The target is a putative secreted protein (Por secretion system target) from Chryseobacterium.

Target sequence: MKNSCAETFSKTITIGSLGTADMKVQPELTFYPNPVKDFCHIKSKEKIKDIMVYDMAQRKLSDWKSLHTYDIQLDFSTYSKGVYMISILYENDRRESIKIMVK

Starting minibinder sequence: PDSEEAVDELLDRSNKRLIRRANRLRGAARRAALRRVNRLLEAVQRLDDRGELRVRLVRRQFRRAQRAIRRIRRAQ

Modelled complex:
């Protein structure tokens, strides 16, 4: 089930260090944990439009389109152990690729 | 001997730190730094596939990636 959990979690994370820290820091792109067993959290200062996940043979395994979010949680609990490519498309049409290790 | 948990935790911390460093760069330098982080992960996976993944080797790979990103920063 790879759906509404991610968006709920996103809202919680966006506010960051509200208390005594005095500073709100939102890194441009963060993802964790890596290696991942279940859920990978992806956060960005730029608004994310689409995410695609590929295996190392470049076969597309999953996509999430029209997200319009700064935070998302992706469920990798059913993926085989290995390395995967996450391709991120931002709303300003920039693209980034990161690799994660599923355990 | 290293536990799986210790290796995984070190990998997670190392990856977070490298991503944070890459995020301090802009444009082409940032893209190049992220490509170096991706290559680090590939190197780590190859060690794991051979049963050779250890805390010491993860630290070595992390330091190599750190140095590469510093060079990218100085060249921008």
């Amino acid at each position: 089930m790879k759906n509404s959990c991610a968006e709920t979690f996103s809202k919680t994370i966006t506010i960051g260090s509200l208390g005594t820290a005095d500073m709100k820091v939102q890194p441009e792109l963060t993802f964790y944990p890596n290696p991942v067993k279940d859920f990978c959290h992806i956060k960005s200062k730029e608004k994310i439009k689409d995410i695609m996940v590929y295996d190392m043979a470049q076969r597309k395994l999953s996509d999430w389109k029209s997200l319009h979010t700064y935070d998302i949680q992706l469920d990798f609990s059913t993926y085989s152990k290995g390395v995967y490519m996450i391709s991120i498309l931002y709303e300003n049409d920039r693209r980034e690729s990161i690799k994660i290790m599923v355990k | 001997p290293d536990s799986e948990e210790a290796v995984d935790e070190l990998l997670d911390r190392s990856n977070k730190r490298l991503i944070r460093r890459a995020n301090r760069l802009r444009g082409a330098a940032r893209r190049a730094a992220l490509r170096r982080v991706n290559r680090l992960l590939e190197a780590v996976q190859r060690l794991d596939d051979r049963g050779e993944l250890r805390v010491r080797l993860v630290r070595r790979q992390f330091r190599r990636a750190q140095r590469a990103i510093r060079r990218i920063r100085r060249a921008q």

Nothing here was measured: all structures and binding effects are computational predictions.

The first mutant carries L34W, in helix 2 of the binder, where Leu34 only grazes the target's Glu96. It is a poorer predicted binder than the starting design, which remains the parent sequence, the best design so far. The calculation cannot place the mutant reliably on the target, so it is only an inference that tryptophan is too bulky here.

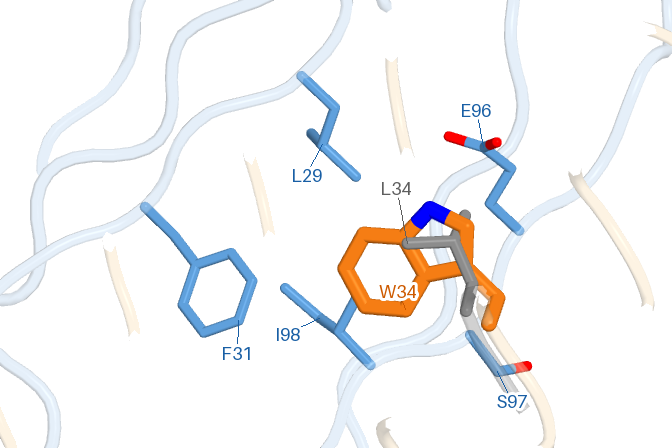
L34W near target Leu29, Phe31, Glu96 and Ile98, with the old side chain gray, the new one orange and target residues blue. Dashes in these pictures mark polar contacts in a single prediction; some don't hold up in repeat predictions, and the text doesn't count them.

In helix 1, N15D changes an asparagine that rests against target Phe31 and Asn34. Predicted binding is reduced, and the swap is dropped. No dependable bound structure emerges. Aspartate has nearly the shape of asparagine, so the likely cost is that of partly burying a charge.

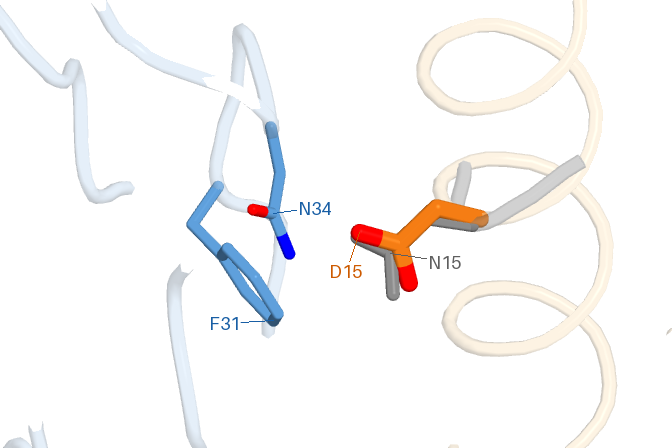
N15D beside target Phe31 and Asn34.

N15F replaces the same asparagine, next to target Phe31 and Asn34, with an aromatic residue. The result is a large predicted gain, and this mutant becomes the parent sequence. Phe15 lies against target Asn34, although the Phe31 contact is absent, and binder Leu41 now reaches target Val83. A broad nonpolar ring probably covers this surface better than a small amide and is easier to remove from water.

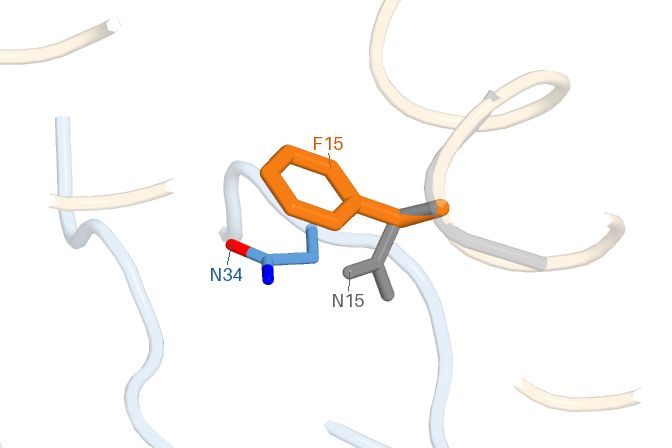
N15F with target Asn34.

One helical turn along, I19L alters an isoleucine that touches target Thr30 and Phe31. The mutant is predicted to bind much more tightly, so Leu19 joins Phe15 in the parent sequence. Leucine keeps only the Phe31 contact, while target Met101 trades contact with binder Gln45 for binder Leu41. Moving the side chain's branch away from the backbone may let the helices settle better, and leucine is also the better helix former.

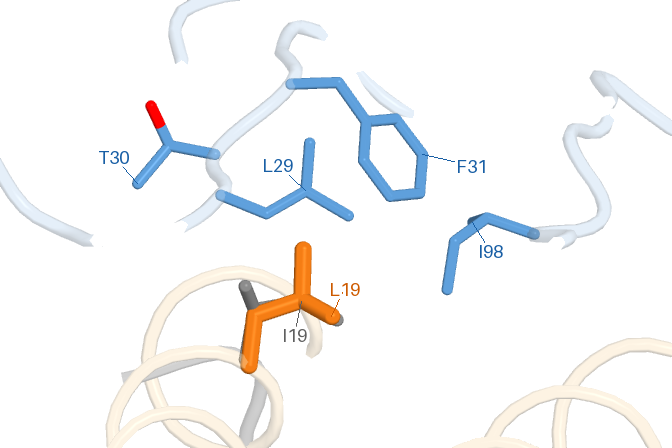
I19L among target Leu29, Thr30, Phe31 and Ile98.

R30Q neutralizes a helix 2 arginine that lies against target Glu96 and forms a salt bridge with it, but also sits near the like charge of target Arg94. The calculation strongly disfavors the swap, and Arg30 stays. The mutant has no trustworthy placement; the attraction to Glu96 plausibly matters more than the repulsion from Arg94.

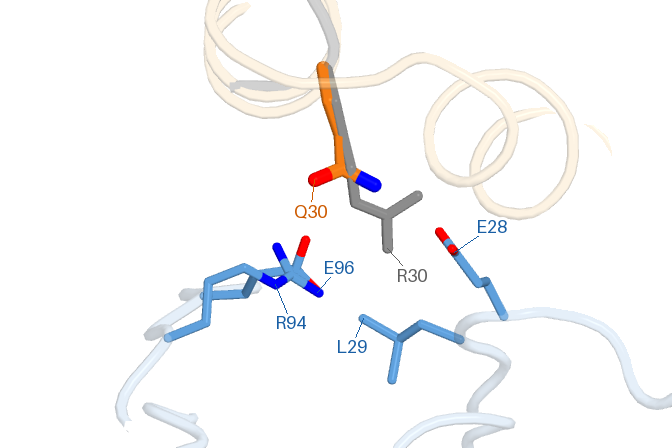
R30Q with target Glu28, Leu29, Arg94 and Glu96.

Binder Asn38, in helix 2, hydrogen bonds to the backbone of target Ser97 and Lys99 and nestles against Ile98 and Lys99. With N38W, the design is a far poorer predicted binder and is set aside. Its binding mode is unresolved. A small amide can both donate and accept hydrogen bonds along a strand, a pairing that tryptophan is unlikely to reproduce.

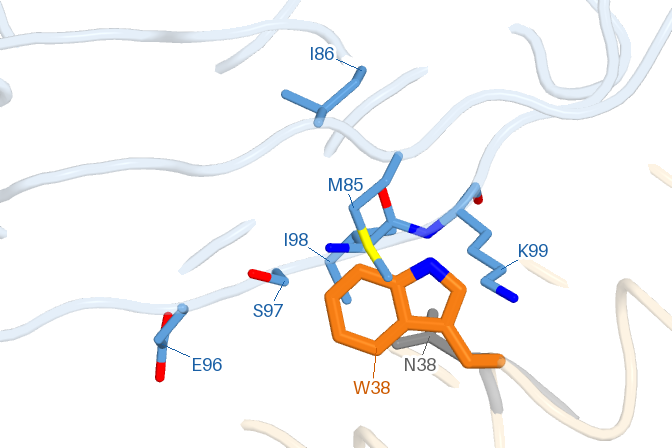
N38W alongside target Met85, Ser97, Ile98 and Lys99.

R30Y puts a tyrosine in place of the arginine paired with target Glu96. Predicted binding is greatly reduced, leaving the parent sequence as it was. Tyr30 merely brushes target Gln26, Pro27, Leu29 and Glu96, and binder Asp12 loses a hydrogen bond to the backbone of target Asn34. Such glancing contacts seem a poor exchange for a salt bridge.

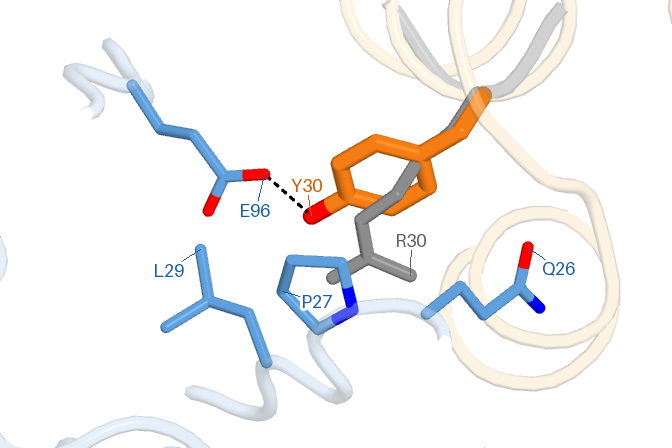
R30Y near target Gln26, Pro27, Leu29 and Glu96.

F15S exchanges the ring lying on target Asn34 for a small hydroxyl side chain. A large predicted loss follows, and Phe15 is retained. Although no reliable complex is available to inspect, serine, aspartate and asparagine together suggest that this position prefers a sizeable nonpolar surface.

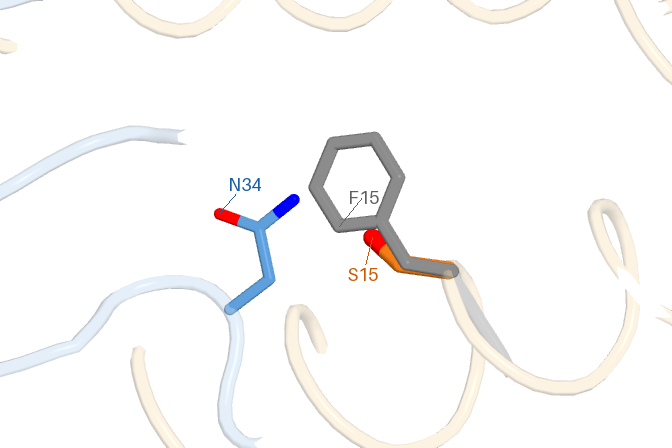
F15S next to target Asn34.

Near the start of helix 1, E4F replaces a glutamate in marginal contact with target Lys103. The mutant is predicted to bind far more weakly and is discarded. Its position on the target is uncertain, and so slight an original contact does not explain the effect. Longer-range attraction to the lysine may play a part.

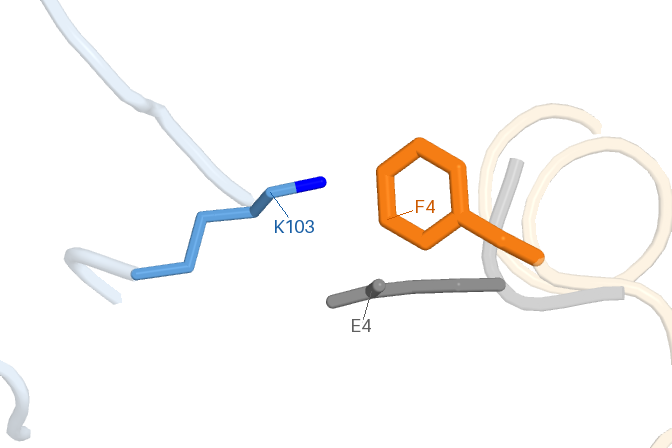
E4F with target Lys103.

K16M removes the charge from a helix 1 side chain that leans on target Tyr32. This swap is strongly disfavored by the calculation, so Lys16 remains. Met16 still touches Tyr32, and both it and binder Leu19 pick up target Thr30, but binder Asp48 loses its salt bridge to target Lys81. That distant loss may contribute, as may a lost attraction between the lysine's charge and the tyrosine ring. Added contacts do not guarantee a better prediction.

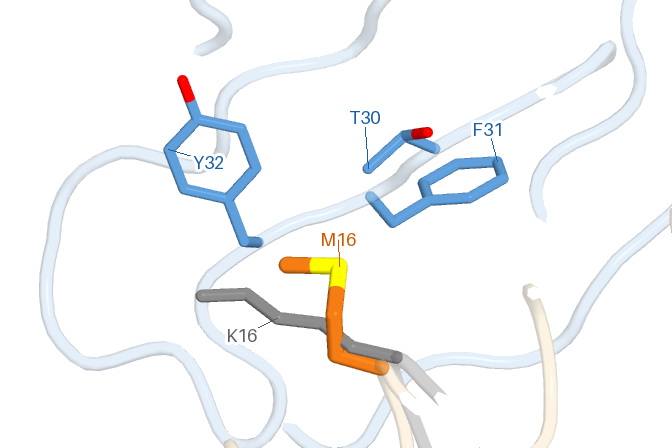
K16M beside target Thr30, Phe31 and Tyr32.

D12Q alters a helix 1 aspartate that sits against target Pro33 and hydrogen bonds to the backbone of target Asn34 through both its side chain and its main chain. Predicted binding falls sharply, and the parent sequence keeps Asp12. No convincing complex is found. Glutamine, longer and neutral, probably cannot meet this loop with the same geometry.

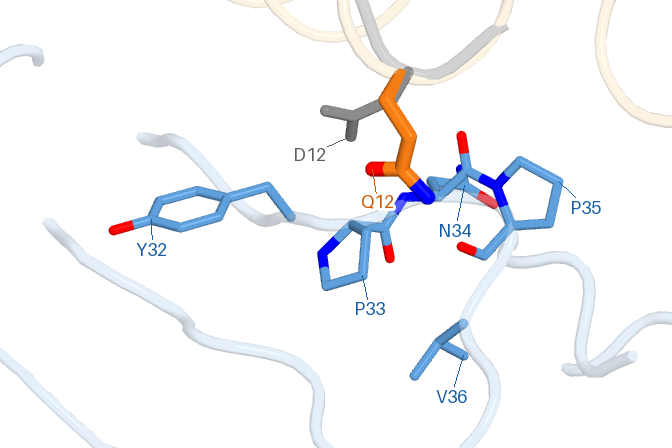
D12Q along target Tyr32, Pro33, Asn34, Pro35 and Val36.

L19F introduces a ring where binder Leu19 meets target Phe31. The mutant is a much poorer predicted binder and is not kept. Its contacts cannot be read with confidence. Since even isoleucine and leucine differ greatly here, the site appears to select for shape as well as hydrophobicity.

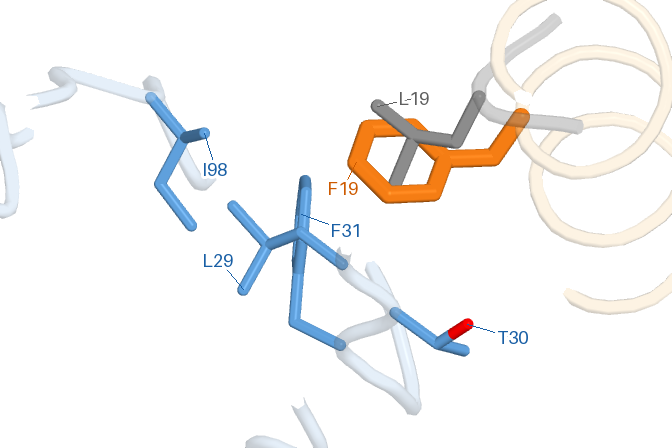
L19F with target Leu29, Thr30, Phe31 and Ile98.

In helix 2, L41Y changes a leucine lying across the target strand at Lys99, Ile100 and Met101. The swap brings a large predicted loss, so Leu41 stays. The calculation settles on no clear arrangement; tyrosine may be too long and rigid to fit between helix and strand.

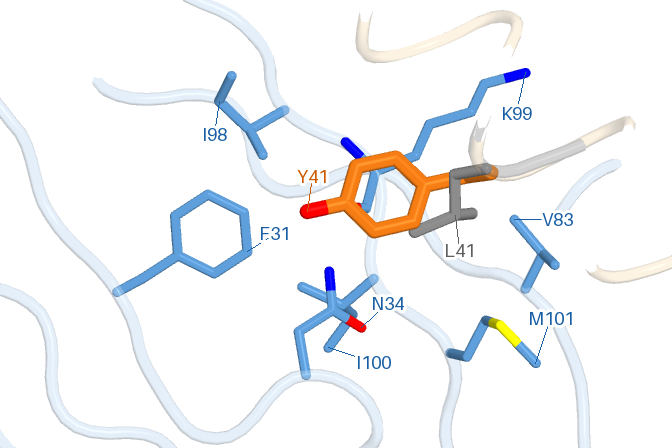
L41Y near target Val83, Lys99, Ile100 and Met101.

L19W substitutes tryptophan for the leucine touching target Phe31. Predicted binding is much reduced, and the parent sequence is unchanged. The bound arrangement is again uncertain, but the agreement with phenylalanine suggests that aromatic side chains crowd this site.

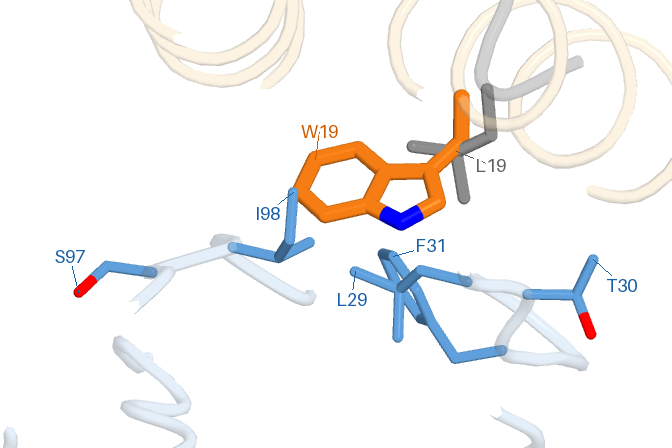
L19W among target Leu29, Thr30, Phe31, Ser97 and Ile98.

L11I moves the branch point of a helix 1 side chain resting on target Pro35. This mutant is a better predicted binder and becomes the parent sequence. Ile11 keeps the proline contact and binder Asp8 now shares it, while binder Leu19 loses its contact with target Phe31. The helix may sit more snugly against the proline's loop, though these mixed changes leave the reason open.

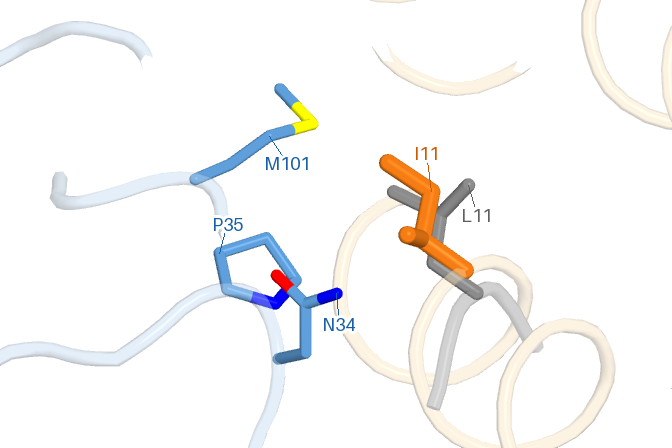
L11I with target Asn34, Pro35 and Met101.

L41W enlarges the leucine that, in this parent sequence, contacts target Lys99 and Met101. The calculation heavily disfavors it, and the swap is dropped. As with tyrosine, no reliable placement results, consistent with too little room for a large ring.

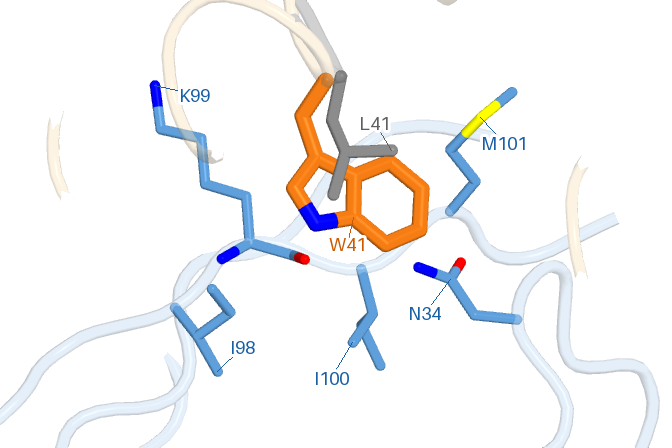
L41W beside target Asn34, Ile98, Lys99, Ile100 and Met101.

R30W replaces an arginine that now touches target Pro27 and hydrogen bonds to its backbone, besides pairing with target Glu96. The mutant is predicted to bind much more weakly and is not carried forward. Trp30 lies against target Gln26, Pro27 and Glu96, and binder Asn23 and Leu25 gain backbone hydrogen bonds to Gln26. However, the salt bridge is gone, and binder Arg31 comes near the like charge of target Arg94. Glutamine, tyrosine and tryptophan all lack arginine's positive charge, the likeliest common reason for their losses.

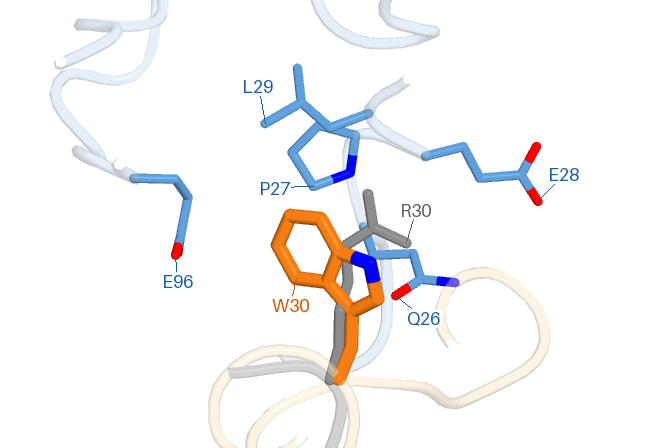
R30W with target Gln26, Pro27, Glu28, Leu29 and Glu96.

The best design overall is L11I/N15F/I19L, a far better predicted binder than the starting design, with a confidently modelled interface.

Final sequence: PDSEEAVDELIDRSFKRLLRRANRLRGAARRAALRRVNRLLEAVQRLDDRGELRVRLVRRQFRRAQRAIRRIRRAQ

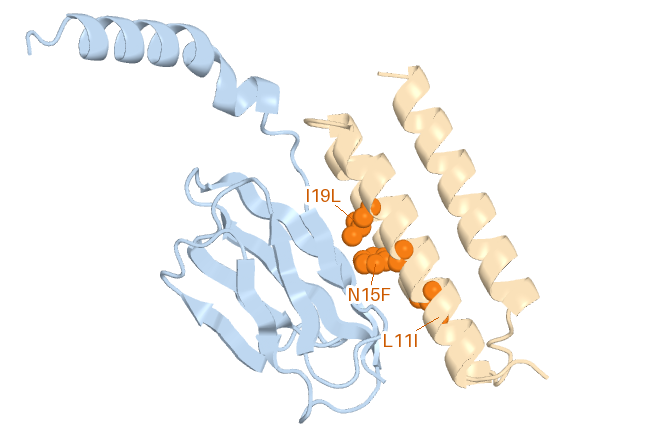
The whole final complex, with the target pale blue, the binder pale orange and the side chains changed by L11I/N15F/I19L as orange spheres.

Against this target, the predictions favor carefully shaped nonpolar side chains on binder helix 1. Position 11 does better with isoleucine than leucine against target Pro35. Position 15 favors phenylalanine, which in the final model touches target Phe31, Asn34 and Ile98. Position 19 favors leucine over isoleucine or an aromatic residue, although the final contacts do not explain that preference. On helix 2, binder Leu41 suits the strand surface at target Lys99 and Met101.

The predictions also favor keeping the binder's polar anchors: Asp12 for the backbone of target Asn34, Asn38 for the backbone of target Ser97 and Lys99, Arg30 for target Glu96, and Lys16 against target Tyr32. Binder Glu4 is preferred to phenylalanine for less obvious reasons. The changes to avoid are small polar residues at binder position 15, loss of charge at 12, 16 or 30, and large rings at 19, 34, 38 or 41. Of all the positions given an aromatic side chain, only 15 is predicted to benefit.